The target is a DUF4440 domain-containing protein from Cytophagales.

Target sequence: MKRHHFLWGVWGLLFALSTPTWAQTAAQKDQQAIMAQARAFSKAFVAKDTEKIVSFYTKDASIFPNRTKIMQGHEAIRKYWSFNAQVAHLEHKLMPEKIEIVGTTAYDYGYYKGKTQRQGKQASSWQGKYVVVWKKVQGVWKMHLDIWNSVKQ

Starting minibinder: MKSAKELFDEIVEAYKKGEMFLQELDAYIAEILDKLSPEELAAFAEEVREQLRRNEENGGIYSEDTEMFIEGLLQDIEEVARENEEAAQ

Folding the sequences together gives this model.
Amino acid sequence: MKRHHFLWGVWGLLFALSTPTWAQTAAQKDQQAIMAQARAFSKAFVAKDTEKIVSFYTKDASIFPNRTKIMQGHEAIRKYWSFNAQVAHLEHKLMPEKIEIVGTTAYDYGYYKGKTQRQGKQASSWQGKYVVVWKKVQGVWKMHLDIWNSVKQ
Amino acid sequence: MKSAKELFDEIVEAYKKGEMFLQELDAYIAEILDKLSPEELAAFAEEVREQLRRNEENGGIYSEDTEMFIEGLLQDIEEVARENEEAAQ
Repeated sequence: MKRHHFLWGVWGLLFALSTPTWAQTAAQKDQQAIMAQARAFSKAFVAKDTEKIVSFYTKDASIFPNRTKIMQGHEAIRKYWSFNAQVAHLEHKLMPEKIEIVGTTAYDYGYYKGKTQRQGKQASSWQGKYVVVWKKVQGVWKMHLDIWNSVKQ
Repeated sequence: MKSAKELFDEIVEAYKKGEMFLQELDAYIAEILDKLSPEELAAFAEEVREQLRRNEENGGIYSEDTEMFIEGLLQDIEEVARENEEAAQ
């Protein structure tokens, strides 16, 4: 198969081939990576996989649950994400509205929803809004600050 | 209709036993507080204050985490009552 027909435009061809294949900005790649982490977090919540959930946080992360002190570090975060065996996790979704990338830091805000079911009860749907500050740690985006509150339906 | 004491017992037991995921419980509390009349909110606030007073008198029946949750519940009740008052002006 002879591909030499494009040699006359080597500079143009290299430029054109290079540009379309990776015209995606570094910020767009980082946004996609953060969205993938958010989806994996939701999957871990449905699986009730506490250790996986904790792994999405930086070692010195802080979370800001309602009606508690600021909970800091993996041990405290693990306590927060400890789940009752009698509660089924049916659904969870993080819905980023905006992700702003600034170097190795990202500012992410949006909405969440979930559905859980206590044994012998009707399923309960719940929703809210969040702000997460992400840090890129050794090439992986992790949650560093995480605050949320419920929103009425 | 549940009494103020019945509401307190239900919410705090749900927290202590982990019967609801905490974000589910947050939404439940918000729904309850939105439906209560001004008189019912005042009665609920007073019940929660009395429960905190009894806890202190009895040497801390609740864990530190549960005490903070109850204090936060009181703050939420009082904020809703204040917001309703402002909206009526």

The structures and binding effects described here are a model's predictions, and none was measured.

The first design combined F21Y and D26N in the binder. F21, in a loop, had packed against the target's F45, W81, F83 and W126, while D26, on helix 2, had formed a salt bridge with the target's R67. Predicted binding was reduced, and the starting design remained the parent sequence. The binder shifted, placing Y21 against the target's S82, F83 and N84, with N26 hydrogen-bonded to R67. Leaving most of the aromatic cluster may have been costly, but neither swap could be blamed alone.

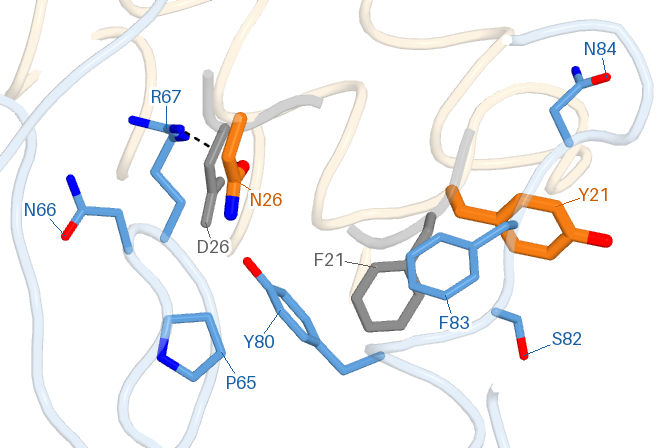
F21Y and D26N near the target's R67 and S82 to N84, with the old binder laid onto the new pose, old side chains gray, new ones orange and target residues blue. The close-ups each come from a single predicted structure, whose polar contacts are dashed; the discussion ignores those that don't recur across predictions.

The next design paired D26N with A27L on helix 2, where the binder's small A27 had rested on the target's W126. It outperformed the start in silico, and both swaps entered the parent sequence. N26 hydrogen-bonded to the target's R67, and L27 packed on W126. The pose moved here too, bringing the binder's F21 against the target's S82, F83 and N84. Since D26N had also appeared in the weaker design, leucine was the likelier source of the gain, perhaps because it covers more of the tryptophan ring.

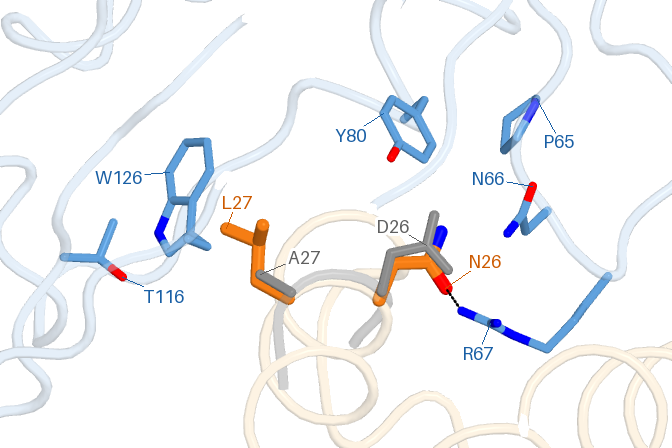
D26N and A27L with the target's R67, Y80 and W126, the old binder laid onto the new pose.

Y15R and N26A changed a helix 1 tyrosine that grazed the target's T68 and the asparagine bonded to its R67. The model rated this design less likely to bind. Both new side chains only brushed the target. Alanine cannot make the side-chain hydrogen bond, and R15 brought a positive charge near R67, so either could have contributed.

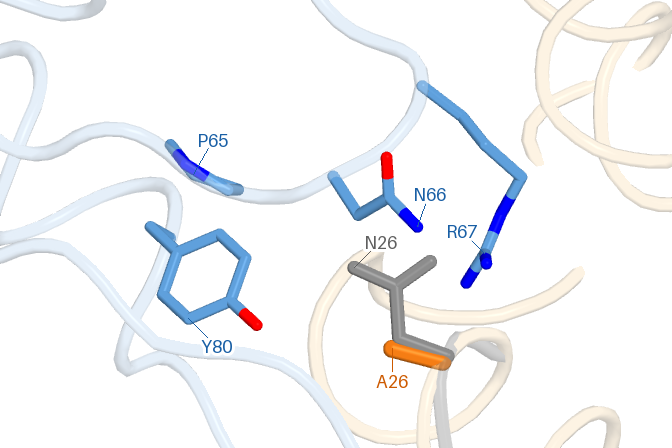
N26A beside the target's P65, N66, R67 and Y80.

F21H came with F69M on helix 4. The binder's F21 had lain along the target's S82 to N84, and its F69 against R67. Predicted binding fell sharply. H21 gained a hydrogen bond to S82 but lost the packing on F83, while M69 still touched R67. A six-membered aromatic ring may suit both sites better, one beside a phenylalanine and the other beside arginine's flat, charged tip.

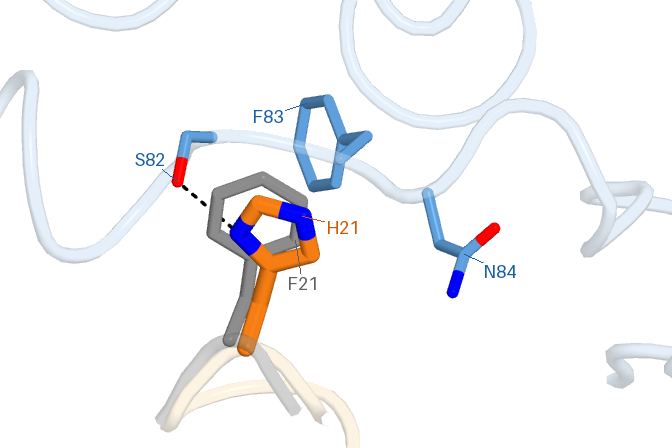
F21H with the target's S82, F83 and N84.

F21Y was then combined with L27E, altering the binder's contacts with the target's S82 to N84 and with W126. This design underperformed the parent sequence by a wide margin in silico. Y21 and E27 kept the same partners, but the binder's E24 lost its hold on the target's N84. Glutamate was a plausible culprit, since a carboxylate gives up favorable contact with water when pressed against a tryptophan face.

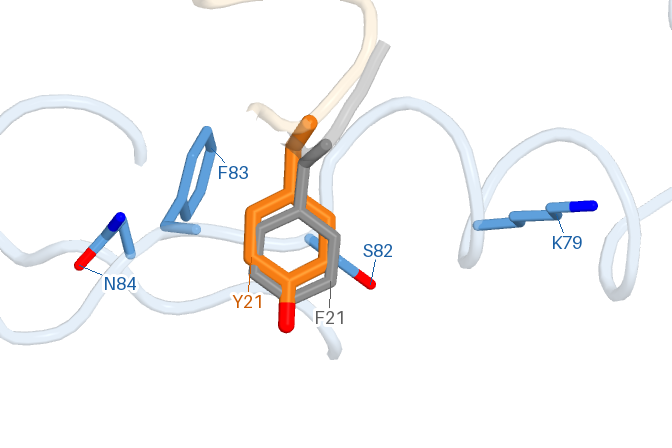
F21Y with the target's K79, S82, F83 and N84.

I29V shortened a helix 2 residue that packed on the target's R67, and N84D changed the binder's own N84, on helix 4, which hydrogen-bonded to the target's K152. Predicted binding was essentially unchanged, and the parent sequence was kept. V29 still reached R67, and D84 formed a salt bridge with K152. Surface charge pairs often add little over a hydrogen bond, though the two swaps might also have offset each other.

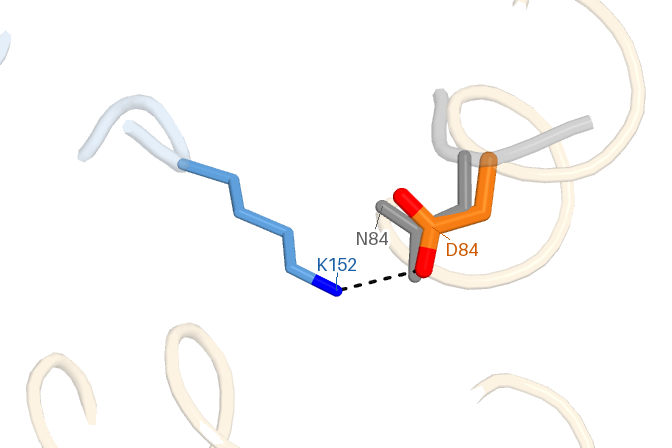
The binder's N84D beside the target's K152.

L22A and M68V trimmed two hydrophobic side chains of the binder. L22, on helix 2, had packed on the target's T68 and Y80, and M68, on helix 4, on its T68 and K69. By the model, binding became much less likely, and the binder could not be placed reliably. Shortening both probably removed too much of the nonpolar surface around T68.

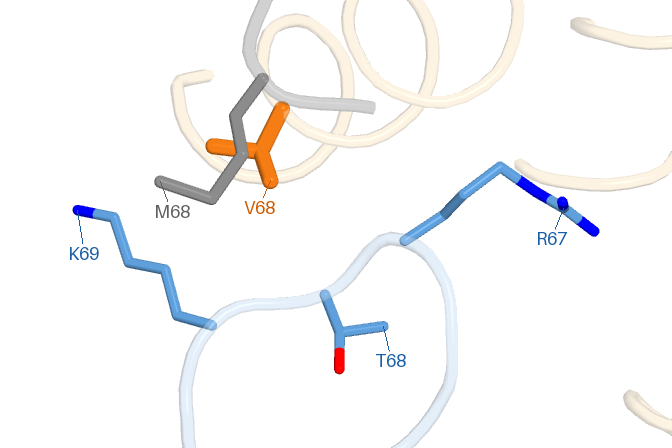
M68V near the target's R67, T68 and K69.

G18P and F21Y both fell in the binder loop preceding helix 2. G18 had no consistent partner, whereas F21 lay against the target's S82, F83 and N84. The pair was predicted to strengthen binding and was carried into the parent sequence. P18 made no lasting contact either, and Y21 kept the same neighbors, while the binder's Q23 gained packing on the target's F45 and its E24 on V87. Proline may have stiffened the loop in a useful shape, though its effect was not separated from tyrosine's. The result also pointed to L27E as the main liability in the earlier pairing with F21Y.

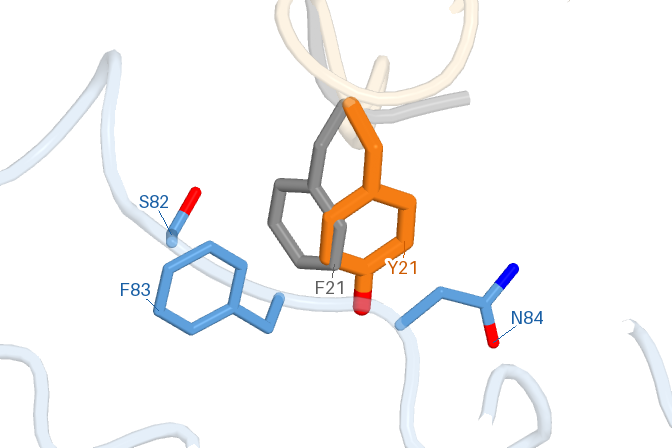
F21Y against the target's S82, F83 and N84.

N26A was next paired with D65S. The binder's N26 had hydrogen-bonded to the target's R67, while D65, on helix 4, only skimmed K69. Predicted binding dropped. A26 hardly reached R67, and S65 had no stable contact. Both designs containing N26A had now lost ground, which suggested that the hydrogen bond mattered.

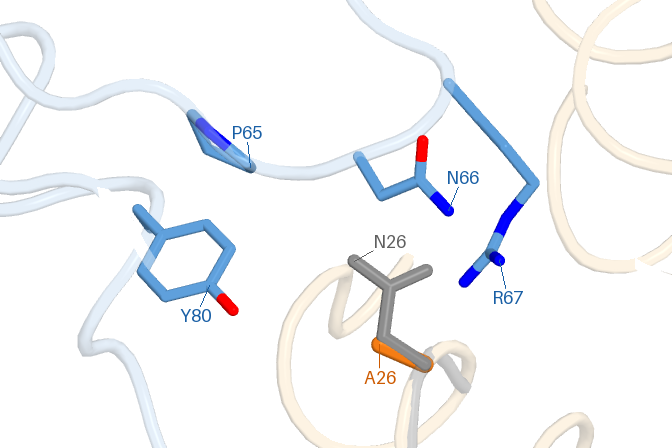
N26A with the target's P65, N66, R67 and Y80.

Y15W and D65Y enlarged two binder residues that had only lightly touched the target's T68 and K69, respectively. These swaps were predicted to weaken binding greatly. W15 packed on T68 and Y65 on K69, so the added contacts did not explain the loss. Giving up a negative charge near the lysine may have played a part.

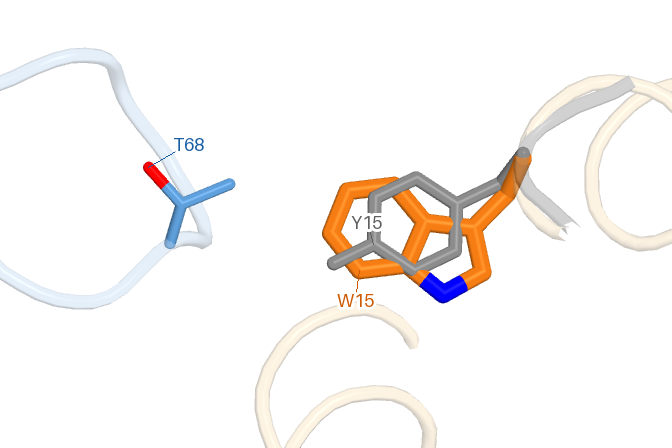
Y15W beside the target's T68.

F69D and D76K changed two helix 4 residues that met the target's R67, the first through packing and the second through a salt bridge. The design fell far short of the parent sequence in silico, and the model found no dependable placement for it. The swaps removed an aromatic ring and put a positive charge where arginine's acidic partner had been. The new aspartate apparently could not compensate.

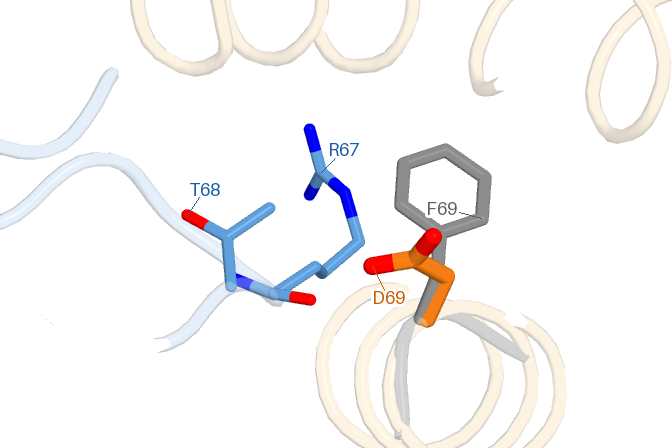
F69D near the target's R67 and T68, with the variant laid onto the earlier design's pose.

D34Q was tried with E64Y. The binder's D34, on helix 2, had packed on the target's K152 and hydrogen-bonded to the backbone of Q153, while E64, on helix 4, had no regular contact. Binding became less likely by the model. Q34 stayed on K152 but bonded to the backbone of V151 instead, and Y64 packed on the target's K69. Removing two negative charges near lysines may have outweighed the added packing.

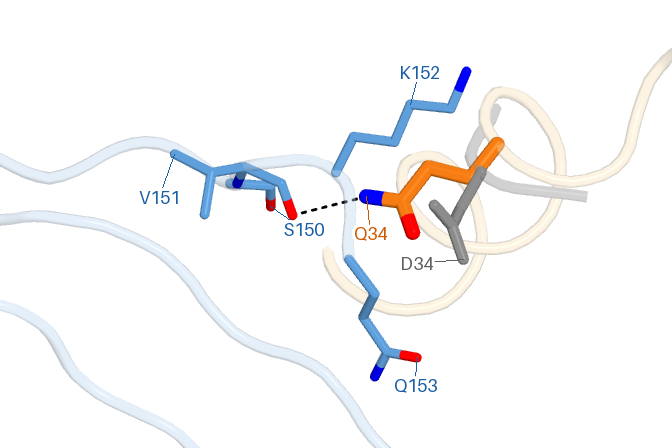
D34Q with the target's S150, V151, K152 and Q153.

Q23W and D34N both lay on the binder's helix 2. Q23 had nestled against the target's F45, Y80 and W81, and D34 had met K152 and Q153. Predicted binding was reduced. W23 reached the target's F83, H89 and S82 backbone but lost W81, and N34 lost the bond to Q153. Tryptophan may have been too bulky to sit as glutamine did, and a neutral residue at binder position 34 was again a possible cost.

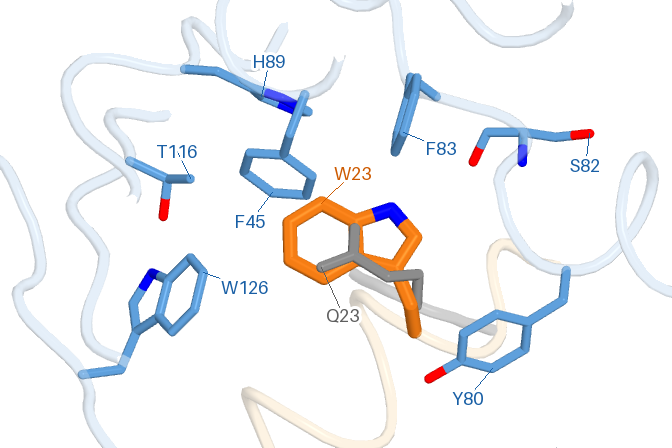
Q23W among the target's F45, Y80, S82, F83, H89 and W126.

Y21D and D34E replaced the binder's ring on the target's S82 to N84 and lengthened its acid beside K152. The model judged this design far less likely to bind and could not settle on a pose. Losing the ring seemed the larger disturbance, consistent with the poor showing of the histidine design, although glutamate's extra length could also have hurt.

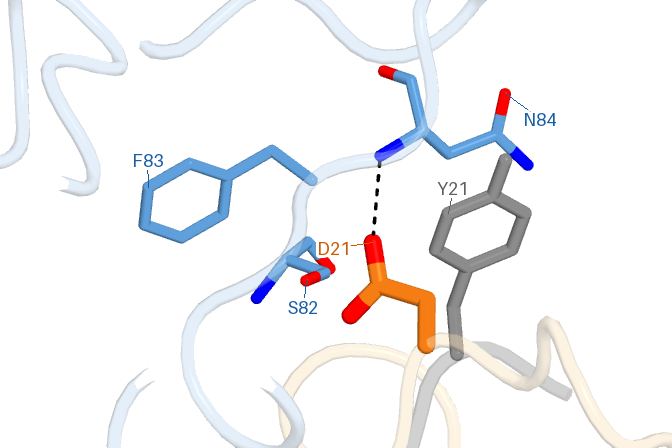
Y21D with the target's S82, F83 and N84.

L22K and E24Y altered the start of helix 2. The binder's L22 had packed on the target's T68 and Y80, while E24 had touched V87, hydrogen-bonded to N84 and formed a salt bridge with R118. A large loss of binding was predicted. K22 kept only Y80, and Y24 lay against the target's F83, N84, V87 and H89, hydrogen-bonding to the histidine. That broader contact probably could not repay the lost salt bridge and the charge placed in a hydrophobic site.

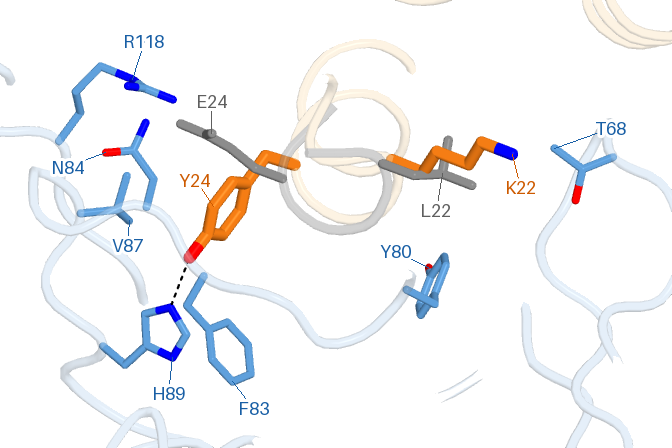
E24Y and L22K with the target's T68, Y80, N84, V87, H89 and R118.

Q23R and D76G changed the binder's glutamine in the F45, Y80 and W81 cluster of the target, and its aspartate paired with R67. In silico, the design underperformed badly. R23 kept those aromatic partners and added F83, but G76 scarcely touched R67. Likely costs were the missing salt bridge, a flexible glycine within helix 4 and a charge partly buried among rings.

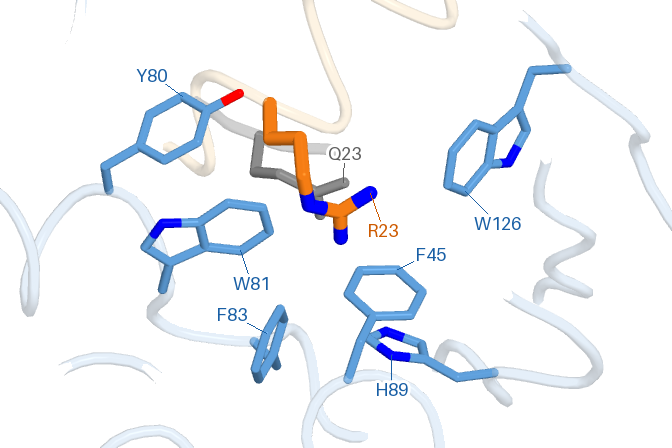
Q23R among the target's F45, Y80, W81, F83, H89 and W126.

Q23I and F69Q put a nonpolar binder residue into that aromatic cluster and a polar one where phenylalanine had packed on the target's R67. The pair was predicted to weaken binding. I23 touched all of glutamine's partners plus F83, but Q69 made only glancing contact, and the binder's E24 lost its salt bridge to the target's R118. As in the other designs that changed binder position 69, losing the ring may have mattered.

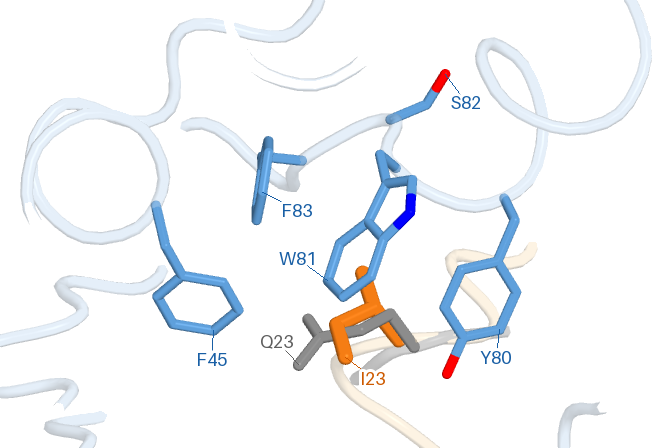
Q23I with the target's F45, Y80, W81, S82 and F83.

The best design overall carried G18P, F21Y, D26N and A27L. It far outperformed the start in silico, and its interface was predicted with confidence.

Final sequence: MKSAKELFDEIVEAYKKPEMYLQELNLYIAEILDKLSPEELAAFAEEVREQLRRNEENGGIYSEDTEMFIEGLLQDIEEVARENEEAAQ

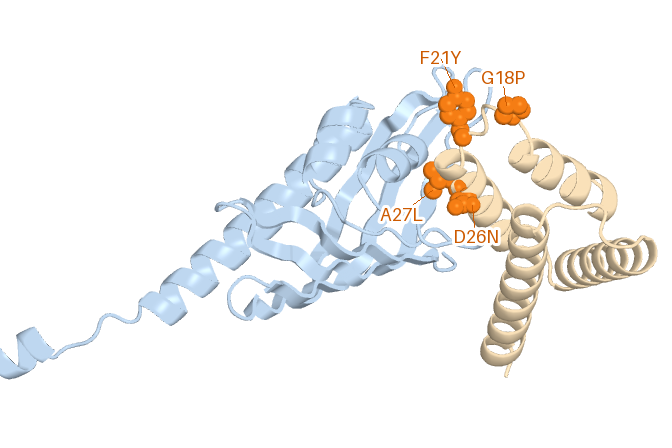
The final complex, with the target pale blue, the binder pale orange and side chains that differ from the start as orange spheres.

Because every swap came in a pair, the preferences at single positions remain inferences. The predictions favored an interface carried by the binder's helix 2 and the loop before it: a six-membered aromatic ring at 21 along the target's S82 to N84, leucine at 22 on T68 and Y80, glutamine at 23 among F45, Y80 and W81, an acid at 24 for R118, and leucine at 27 on W126. Proline at binder position 18 accompanied a gain, and aspartate was preferred at 34, beside the target's K152.

Around the target's R67, the predictions favored a hydrogen-bonding side chain at binder position 26, phenylalanine at 69 and aspartate at 76, with methionine at 68 covering the target's T68 and K69. They argued against charges at binder positions 21, 22, 23 and 27, against shrinking the hydrophobic contacts at 22 and 68, and against trading acids near the target's lysines and arginines for larger rings, even when those rings touched more of the target.